Q: The target is a bacterial replication initiation protein: SADSAPYVLDLKEKFYSFRLGELSRINGKYALIMLKLWESYRRGKEKHTTITGDLEEWESWFLGKDKRLPAGQFFQKVITRAIEELSDKMSVSFFVTTLKRGRKVVGYEITINDASKE

The starting nanobody, numbered sequentially along its chain, is: QVQLQESGGGLVQAGGSLRLSCAASGNIDRFILIGWYRQAPGKEREFVAAITRKGRTNYADSVKGRFTISRDNAKNTVYLQMNSLKPEDTAVYYCASSTPTYWGQGTQVTVSS

In silico complex, binder last:
Amino acid sequence: SADSAPYVLDLKEKFYSFRLGELSRINGKYALIMLKLWESYRRGKEKHTTITGDLEEWESWFLGKDKRLPAGQFFQKVITRAIEELSDKMSVSFFVTTLKRGRKVVGYEITINDASKE
Amino acid sequence: QVQLQESGGGLVQAGGSLRLSCAASGNIDRFILIGWYRQAPGKEREFVAAITRKGRTNYADSVKGRFTISRDNAKNTVYLQMNSLKPEDTAVYYCASSTPTYWGQGTQVTVSS
């Protein structure tokens, strides 16, 4: 809406600026999904974004409704692949806290630090 | 599983320099990146710098040009060279790995005016 427009427009302008320099080089599907997820969680001019979810939520975001992987395979083949491409090609840093119940992985908390110029 | 230990903190006058070290108990190449955060009393922890295993560096705006992050794979150590220190750099500095995140215990940096 117009009343929330300055906040939303500022976020879009920053993300659009990213897109001109960095986003054109991102080609992996998991990296693109991570970028879209980051965009949906970004707030204003904050330089960090934290996304928390259980394993089902994370796998749904990246794999859709029908595909699932064991936690370790999901972490290595999906999460790590996305983060590596983004970290290599963009001025962002990712940190992943594994959420566990005992020894069982039950989810992730991913913190994204935007190191781009404003 | 991997332990990170910071060192090199201390008291320094404004304009001075310190070099922090983050020594890992295992191979740091297993992580996509290693970084530094800091937390001042009464404030939220904030990102400072990170370096990827391929050598790409990222910095918070507040430290660009003054701080340099580097890594020595042979020693399993990441360094933060802090130059032109200001009182607002006073904080506990934490080392963190990325994937997955392990935290160090922190080292105090105090910059007097």
């Amino acid at each position: 809406s117009a009343d929330s427009a300055p906040y939303v427009l500022d976020l879009k302008e920053k993300f659009y600026s990213f897109r001109l320099g960095e986003l054109s080089r991102i080609n992996g599907k998991y990296a693109l999904i991570m970028l879209k997820l980051w965009e949906s969680y970004r707030r204003g001019k904050e330089k960090h974004t934290t996304i928390t979810g259980d394993l089902e939520e994370w796998e749904s975001w990246f794999l859709g409704k029908d595909k699932r992987l064991p936690a370790g395979q999901f972490f290595q083949k999906v999460i790590t692949r996305a983060i590596e491409e983004l970290s290599d090609k963009m001025s962002v840093s990712f940190f992943v806290t594994t959420l566990k119940r005992g020894r069982k992985v039950v989810g992730y908390e991913i913190t994204i630090n935007d190191a781009s110029k404003e | 599983q991997v332990q990170l230990q910071e060192s090199g903190g201390g008291l320094v006058q404004a304009g001075g320099s310190l070099r922090l070290s983050c020594a890992a108990s295992g191979n740091i190449d297993r992580f996509i990146l290693i970084g530094w955060y800091r937390q001042a009393p009464g404030k939220e922890r904030e990102f400072v710098a990170a370096i990827t295993r391929k050598g790409r560096t990222n910095y918070a705006d507040s430290v660009k040009g003054r701080f340099t992050i580097s890594r020595d794979n042979a020693k399993n150590t990441v360094y933060l060279q802090m130059n032109s220190l200001k009182p607002e750099d006073t904080a506990v500095y934490y080392c963190a790995s990325s994937t997955p995140t392990y935290w160090g215990q922190g080292t105090q940096v105090t910059v007097s005016s």

A: Every structure and outcome here is a computed prediction, with nothing measured in a lab.

Q: The first candidate is D29S/R30S/L33A/T57L. What do these nanobody residues touch, and what happens?

A: L33 in CDR1 rests against target S93 and F95, while the other three have no steady contact. The set is predicted to weaken binding greatly, so the starting design remains the reference. A33 loses the leucine's contacts, and a backbone hydrogen bond between binder S98 and target V96 disappears. Lost packing may contribute, but the four substitutions cannot be separated here.

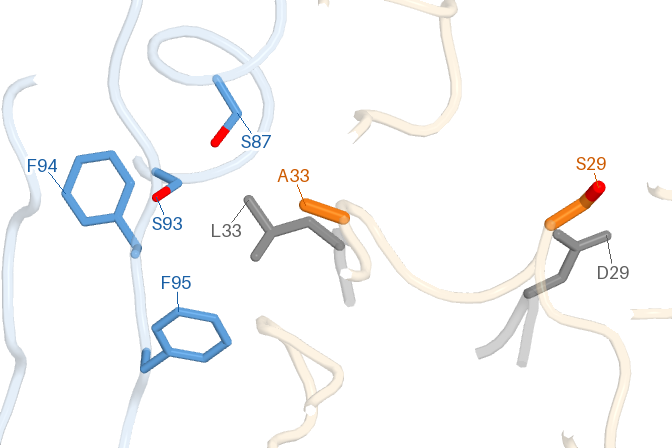
L33A and D29S are shown with target S87, S93, F94 and F95, with old side chains gray, new ones orange and target residues blue. Dashes in these pictures mark polar contacts in a single prediction; a bond that most other predictions lack is treated as absent in the text.

Q: What about T101L in CDR3?

A: T101 hydrogen-bonds to the backbone of target V96 through both its backbone and its side chain. Predicted affinity is about unchanged, and the substitution is not kept. Leucine retains the backbone bond and leans on target F95, which may offset the lost hydroxyl.

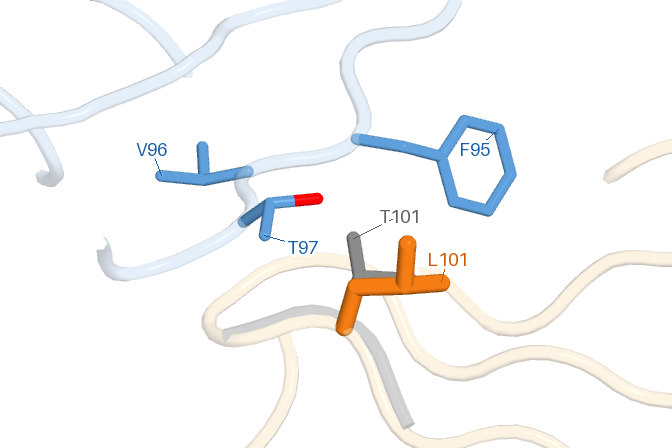
T101L is shown beside target F95, V96 and T97.

Q: How does S98N fare in the same loop?

A: S98 lies against target F95 and pairs its backbone with that of V96. Asparagine brings a large predicted loss. The complex can no longer be modelled reliably, but a longer side chain plausibly crowds a spot where the two backbones meet.

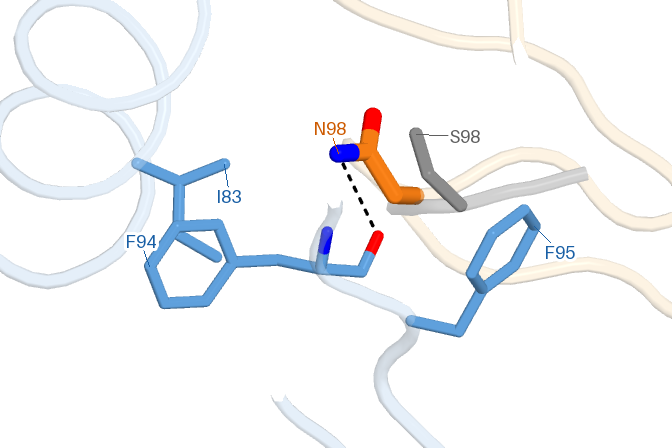
S98N appears with target I83, F94 and F95.

Q: And S98R, at that same contact with target F95 and V96?

A: Predicted affinity again decreases sharply, with no dependable placement of the nanobody. Both a neutral and a charged replacement do poorly, which suggests that size is the shared problem.

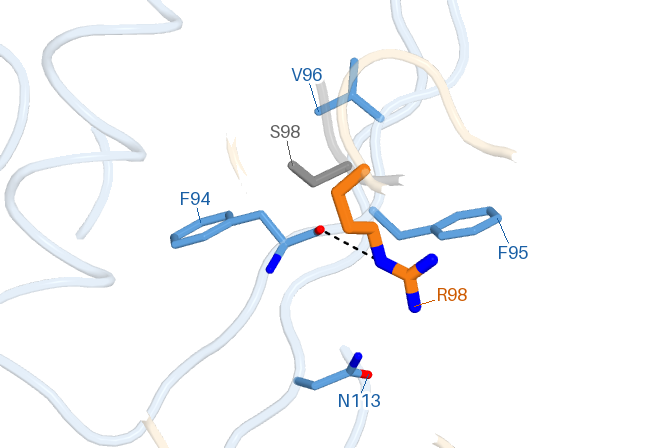
S98R is drawn with target F94, F95, V96 and N113.

Q: What does S97A do, one position earlier?

A: S97 only grazes target F95, and alanine is predicted to weaken binding. A97 has no steady contact. Binder S98 trades its backbone bond with target V96 for a hydrogen bond to the F94 backbone, while binder T99 shifts from target I83 to F75 and V96. Position 97 may therefore help shape CDR3.

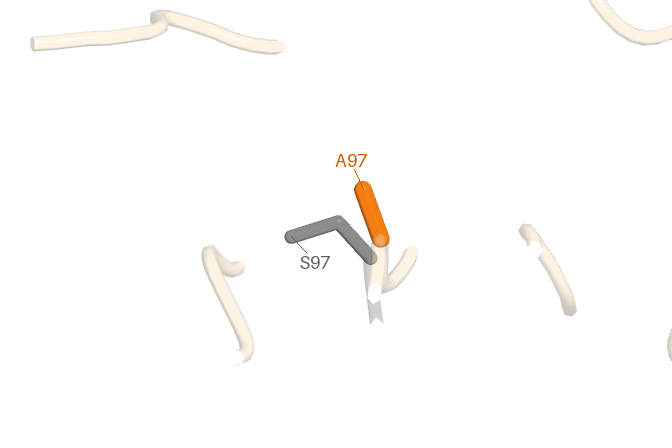
S97A is shown with no target residue near enough to draw.

Q: What happens with Y59G in CDR2?

A: Y59 makes only glancing contact with target A115. Glycine is predicted to strengthen binding, and this candidate becomes the reference. G59 is just as marginal a contact, and binder N58 stops resting on target S91, so the contacts do not explain the gain.

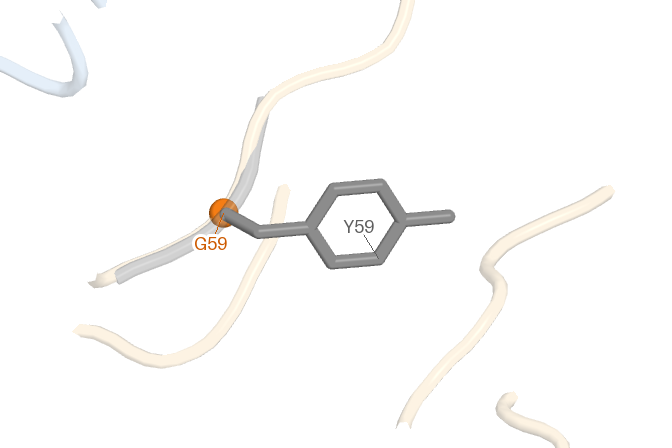
Y59G is seen close up, with no target residue in range.

Q: How about G35W/N58I/T99Y/T101E, spread over all three loops?

A: Binder G35 brushes target F95, and N58 hydrogen-bonds to target S93 and touches A115. Binder T99 sits against target F75 and I83, while T101 bonds to target V96. The result is a large predicted loss with no reliable bound structure. Tryptophan may not fit where glycine was, though any of the four could be responsible.

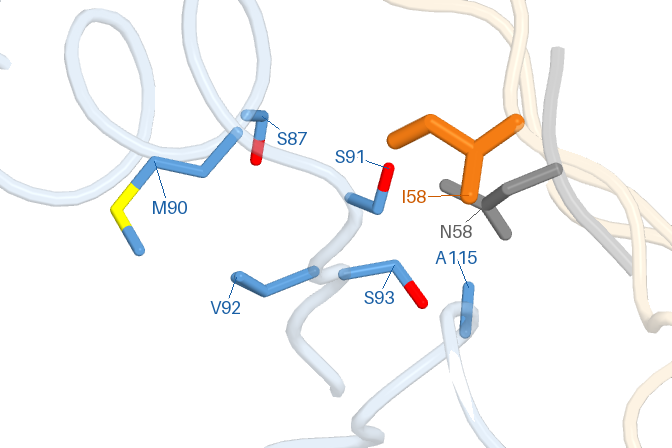
N58I is shown among target S87, M90, S91, V92, S93 and A115.

Q: What does L33T do alone?

A: It replaces the leucine lying against target S93 and F95, and predicted affinity decreases steeply. T33 only skims target S87 and F94. Binder N58 switches its hydrogen bond from target S93 to the V92 backbone, S98 loses its bond to target V96, and P100 leaves target F75. In this background, the smaller side chain seems to unsettle neighboring loops.

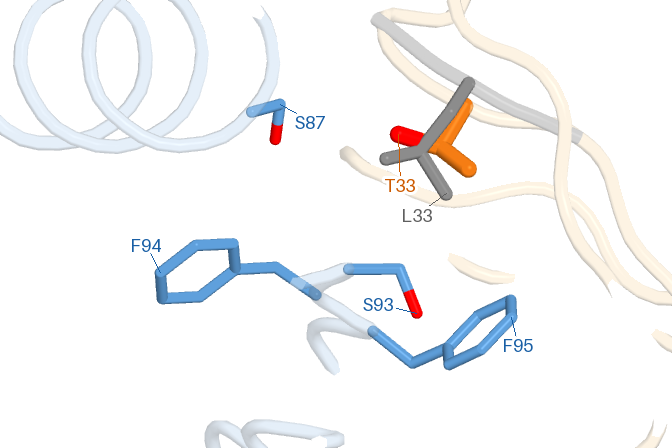
L33T appears beside target S87, S93, F94 and F95.

Q: And R30S by itself, in CDR1?

A: R30 has no lasting contact with the target. Even so, serine is predicted to weaken binding greatly. S30 makes no steady contact either, but binder S98 loses its bond to target V96 and P100 parts from target F75. The effect is presumably indirect, perhaps through loop shape or overall charge.

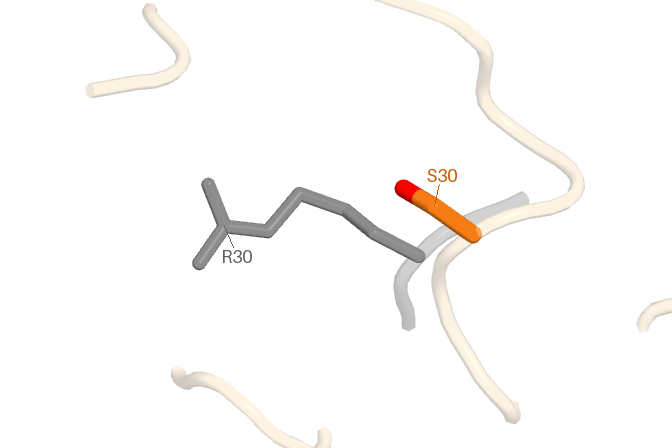
R30S is pictured without target residues, as none lies close enough.

Q: What comes of L33Y/K54R/R56E/S97F?

A: Binder L33 touches target S93 and F95, S97 grazes that same F95, and K54 forms a salt bridge with target D88. Binder R56 lies along target D88 and M90, hydrogen-bonding to S91 and the M90 backbone. The predicted loss is large, and no trustworthy arrangement emerges. Glutamate near target D88 could be repelled and the two new rings could crowd the interface, but neither effect is isolated.

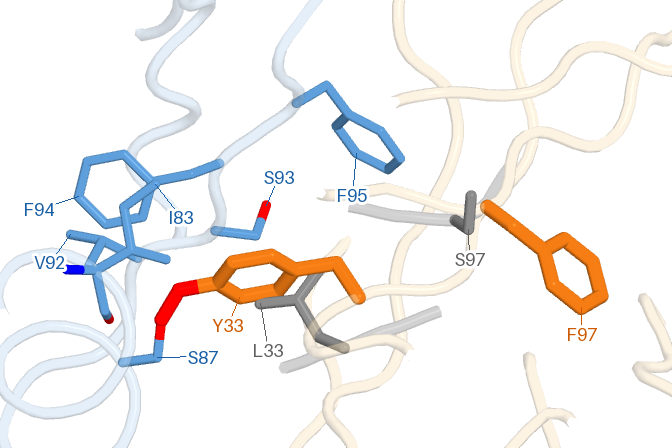
L33Y and S97F are drawn with target I83, S87 and V92 through F95.

Q: And L33Y/R53G/G59K/S98V?

A: Binder L33 and S98 meet the target strand around F95, R53 forms a salt bridge with target E84, and G59 brushes target A115. Predicted affinity decreases greatly, leaving the binding mode uncertain. Glycine cannot keep the salt bridge and valine enlarges position 98, so several causes are plausible.

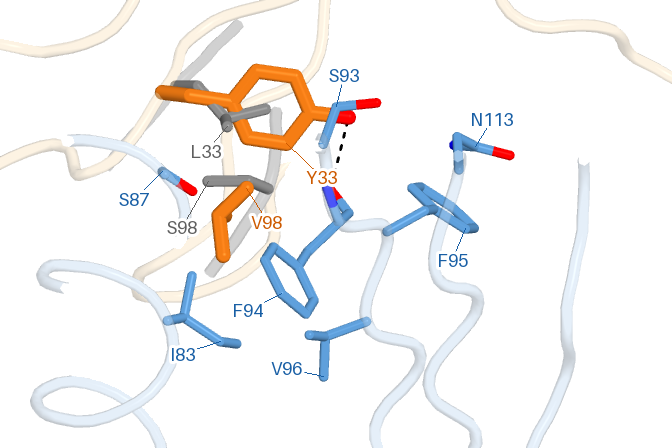
L33Y and S98V appear with target I83, S87, S93 through V96 and N113.

Q: What about S97T, where the serine lightly touches target F95?

A: Predicted affinity increases, and S97T joins Y59G in the reference. Threonine touches target F95 just as lightly, so no new contact accounts for this. Since alanine here gives a predicted loss, the hydroxyl may support the loop, with threonine's branch steadying it further.

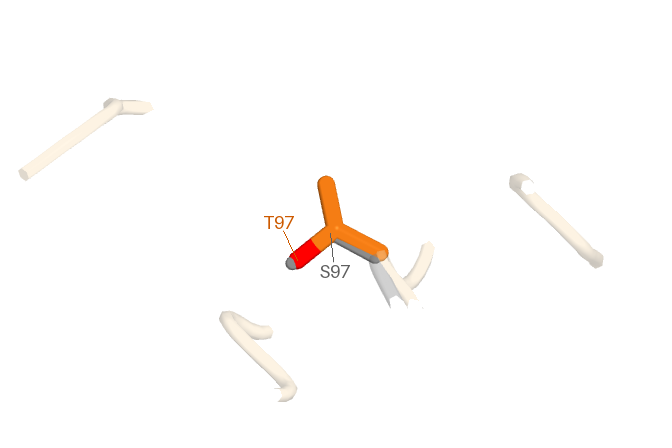
S97T is shown with no target residue within drawing distance.

Q: How does D29S/L33T/I34M/T101L compare with that reference?

A: Binder D29 and I34 in CDR1 have no steady contact, L33 rests on target S93 and F95, and T101 bonds to target V96. Together the substitutions are predicted to strengthen binding, and all four enter the reference. T33 only grazes target S87, S93 and F95, L101 keeps the backbone bond, and framework F47 moves from target S93 to H48.

L33T alone gives a large predicted loss in the earlier background, so its effect evidently depends on context. The adjacent M34 or the inherited T97 might accommodate it, but no single substitution can take the credit.

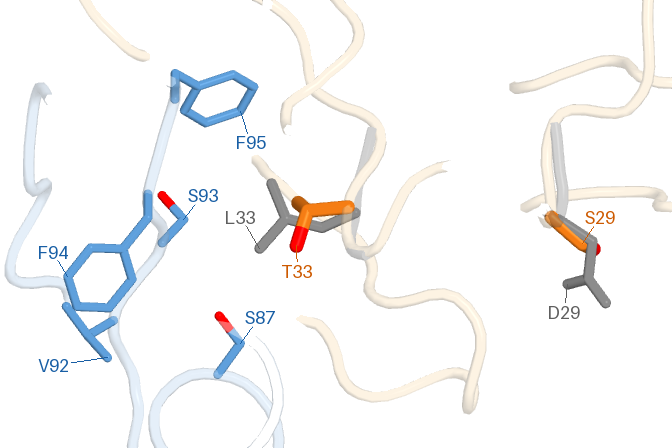
L33T and D29S are shown with target S87 and V92 through F95.

Q: What does P100A do in CDR3?

A: P100 sits against the ring of target F75. Alanine brings a large predicted loss, and the nanobody cannot be placed with confidence. Proline probably supplies both a nonpolar surface and a backbone constraint that alanine lacks.

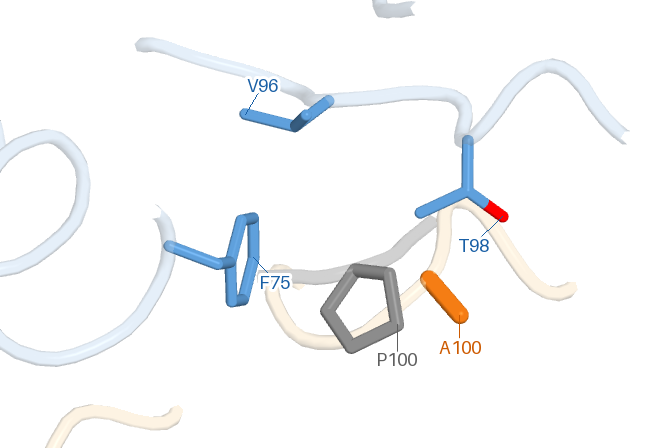
P100A, laid onto the earlier design's pose, is shown with target F75, V96 and T98.

Q: And K54R alone, in CDR2?

A: K54 lies against target D88 and forms a salt bridge with it. Predicted affinity holds about level, so the reference keeps lysine. Arginine makes the same contacts, suggesting that either long, positive side chain serves.

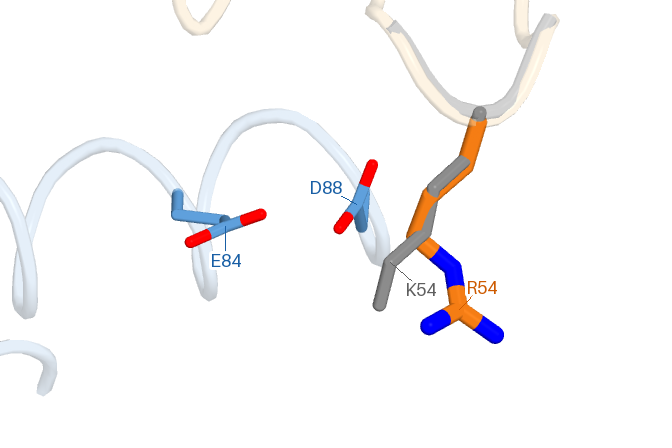
K54R is drawn near target E84 and D88.

Q: What about P100Y, replacing the proline that meets target F75?

A: Tyrosine is predicted to weaken binding severely, with no well-defined complex. Neither a small residue nor an aromatic one stands in for proline, which supports the idea that its backbone geometry matters.

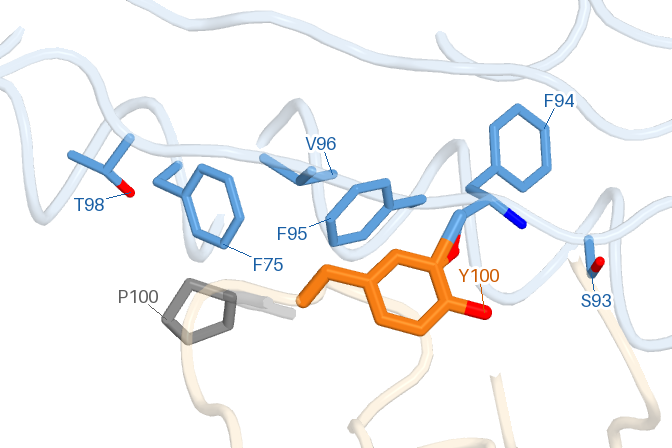
P100Y appears with target F75, S93 through V96 and T98.

Q: How does the neighboring T99Q fare?

A: T99 nestles against target F75 and I83. There is essentially no predicted change in binding, and threonine stays. Glutamine keeps both contacts and also reaches target V96, so an added contact need not bring a predicted gain.

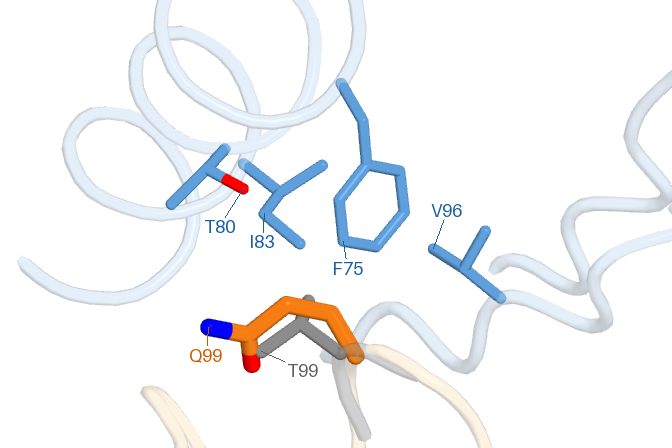
T99Q is shown among target F75, T80, I83 and V96.

Q: What happens with T52K/R53Y/R56Y/G59L, all in CDR2?

A: Binder T52 touches target S87, R53 pairs with target E84, and G59 skims target A115. Binder R56 hydrogen-bonds along target D88, M90 and S91, though it sits near the like-charged R25. Predicted affinity decreases sharply, and the bound position is unresolved. Removing two arginines from a largely acidic patch is a likely contributor, though the effects cannot be told apart.

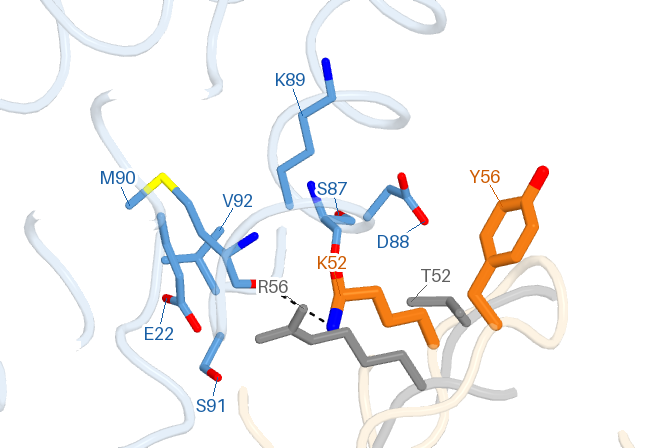
R56Y and T52K are drawn with target E22 and S87 through V92.

Q: And A50T/G59A/P100T/L101Y?

A: Binder A50 and G59 lightly touch target S93 and A115, respectively. Binder P100 meets target F75, and L101 pairs its backbone with target V96. This is a large predicted loss, without a reliable structure to inspect. It fits the other proline replacements, although the accompanying substitutions may contribute.

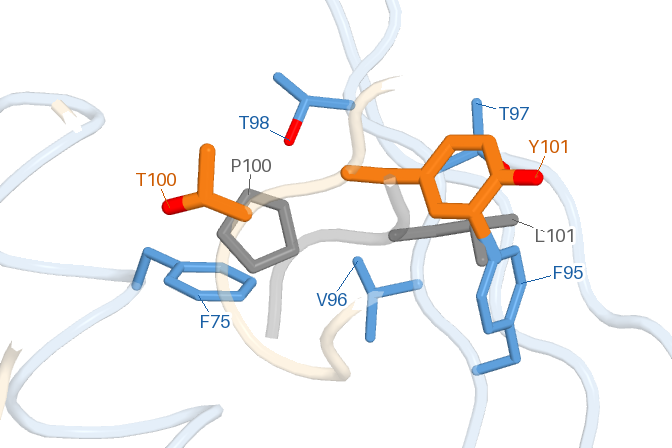
L101Y and P100T appear with target F75 and F95 through T98.

Q: Which design comes out best overall?

A: The reference carrying D29S/L33T/I34M/Y59G/S97T/T101L, which shows a large predicted gain over the start and a confidently modelled interface. Its sequence is: QVQLQESGGGLVQAGGSLRLSCAASGNISRFITMGWYRQAPGKEREFVAAITRKGRTNGADSVKGRFTISRDNAKNTVYLQMNSLKPEDTAVYYCATSTPLYWGQGTQVTVSS

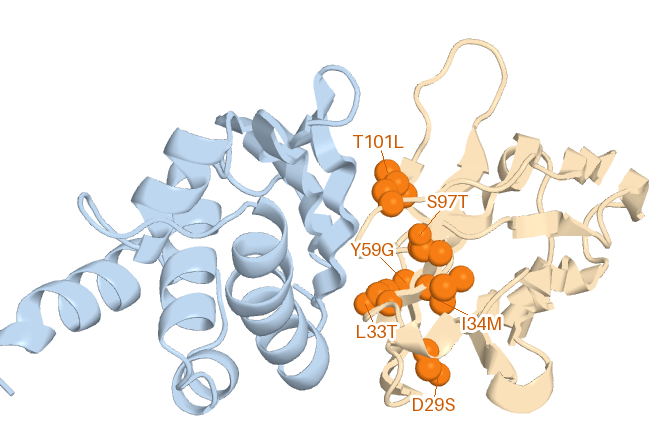
The whole final complex is shown with the target pale blue, the binder pale orange and side chains that differ from the start as orange spheres.

Q: What does this target want from a binder?

A: The predictions favor a CDR3 that pairs its backbone with target V96 through binder positions 98 and 101. The bond from S98 is missing in every candidate with a predicted loss whose contacts can be read. In that loop they favor threonine at 97, a small serine at 98 and proline at 100 against target F75. Position 99 accepts threonine or glutamine, and 101 threonine or leucine.

Binder Y37, F47 and A96 cover target F95, and binder I32 lies against target T80, I83 and E84, though no candidate varies these four. In CDR2, the favored design keeps positive side chains facing the target's acidic helix: binder R53 at target E84, lysine or arginine at 54 for target D88, and binder R56 along target D88 to S91.

The predictions also favor glycine over tyrosine at binder position 59 and arginine over serine at 30, despite little or no direct contact. They argue against enlarging S98, replacing P100, or making combined changes that strip the CDR2 arginines. Shrinking L33 is favored only as threonine in the company of the other retained substitutions.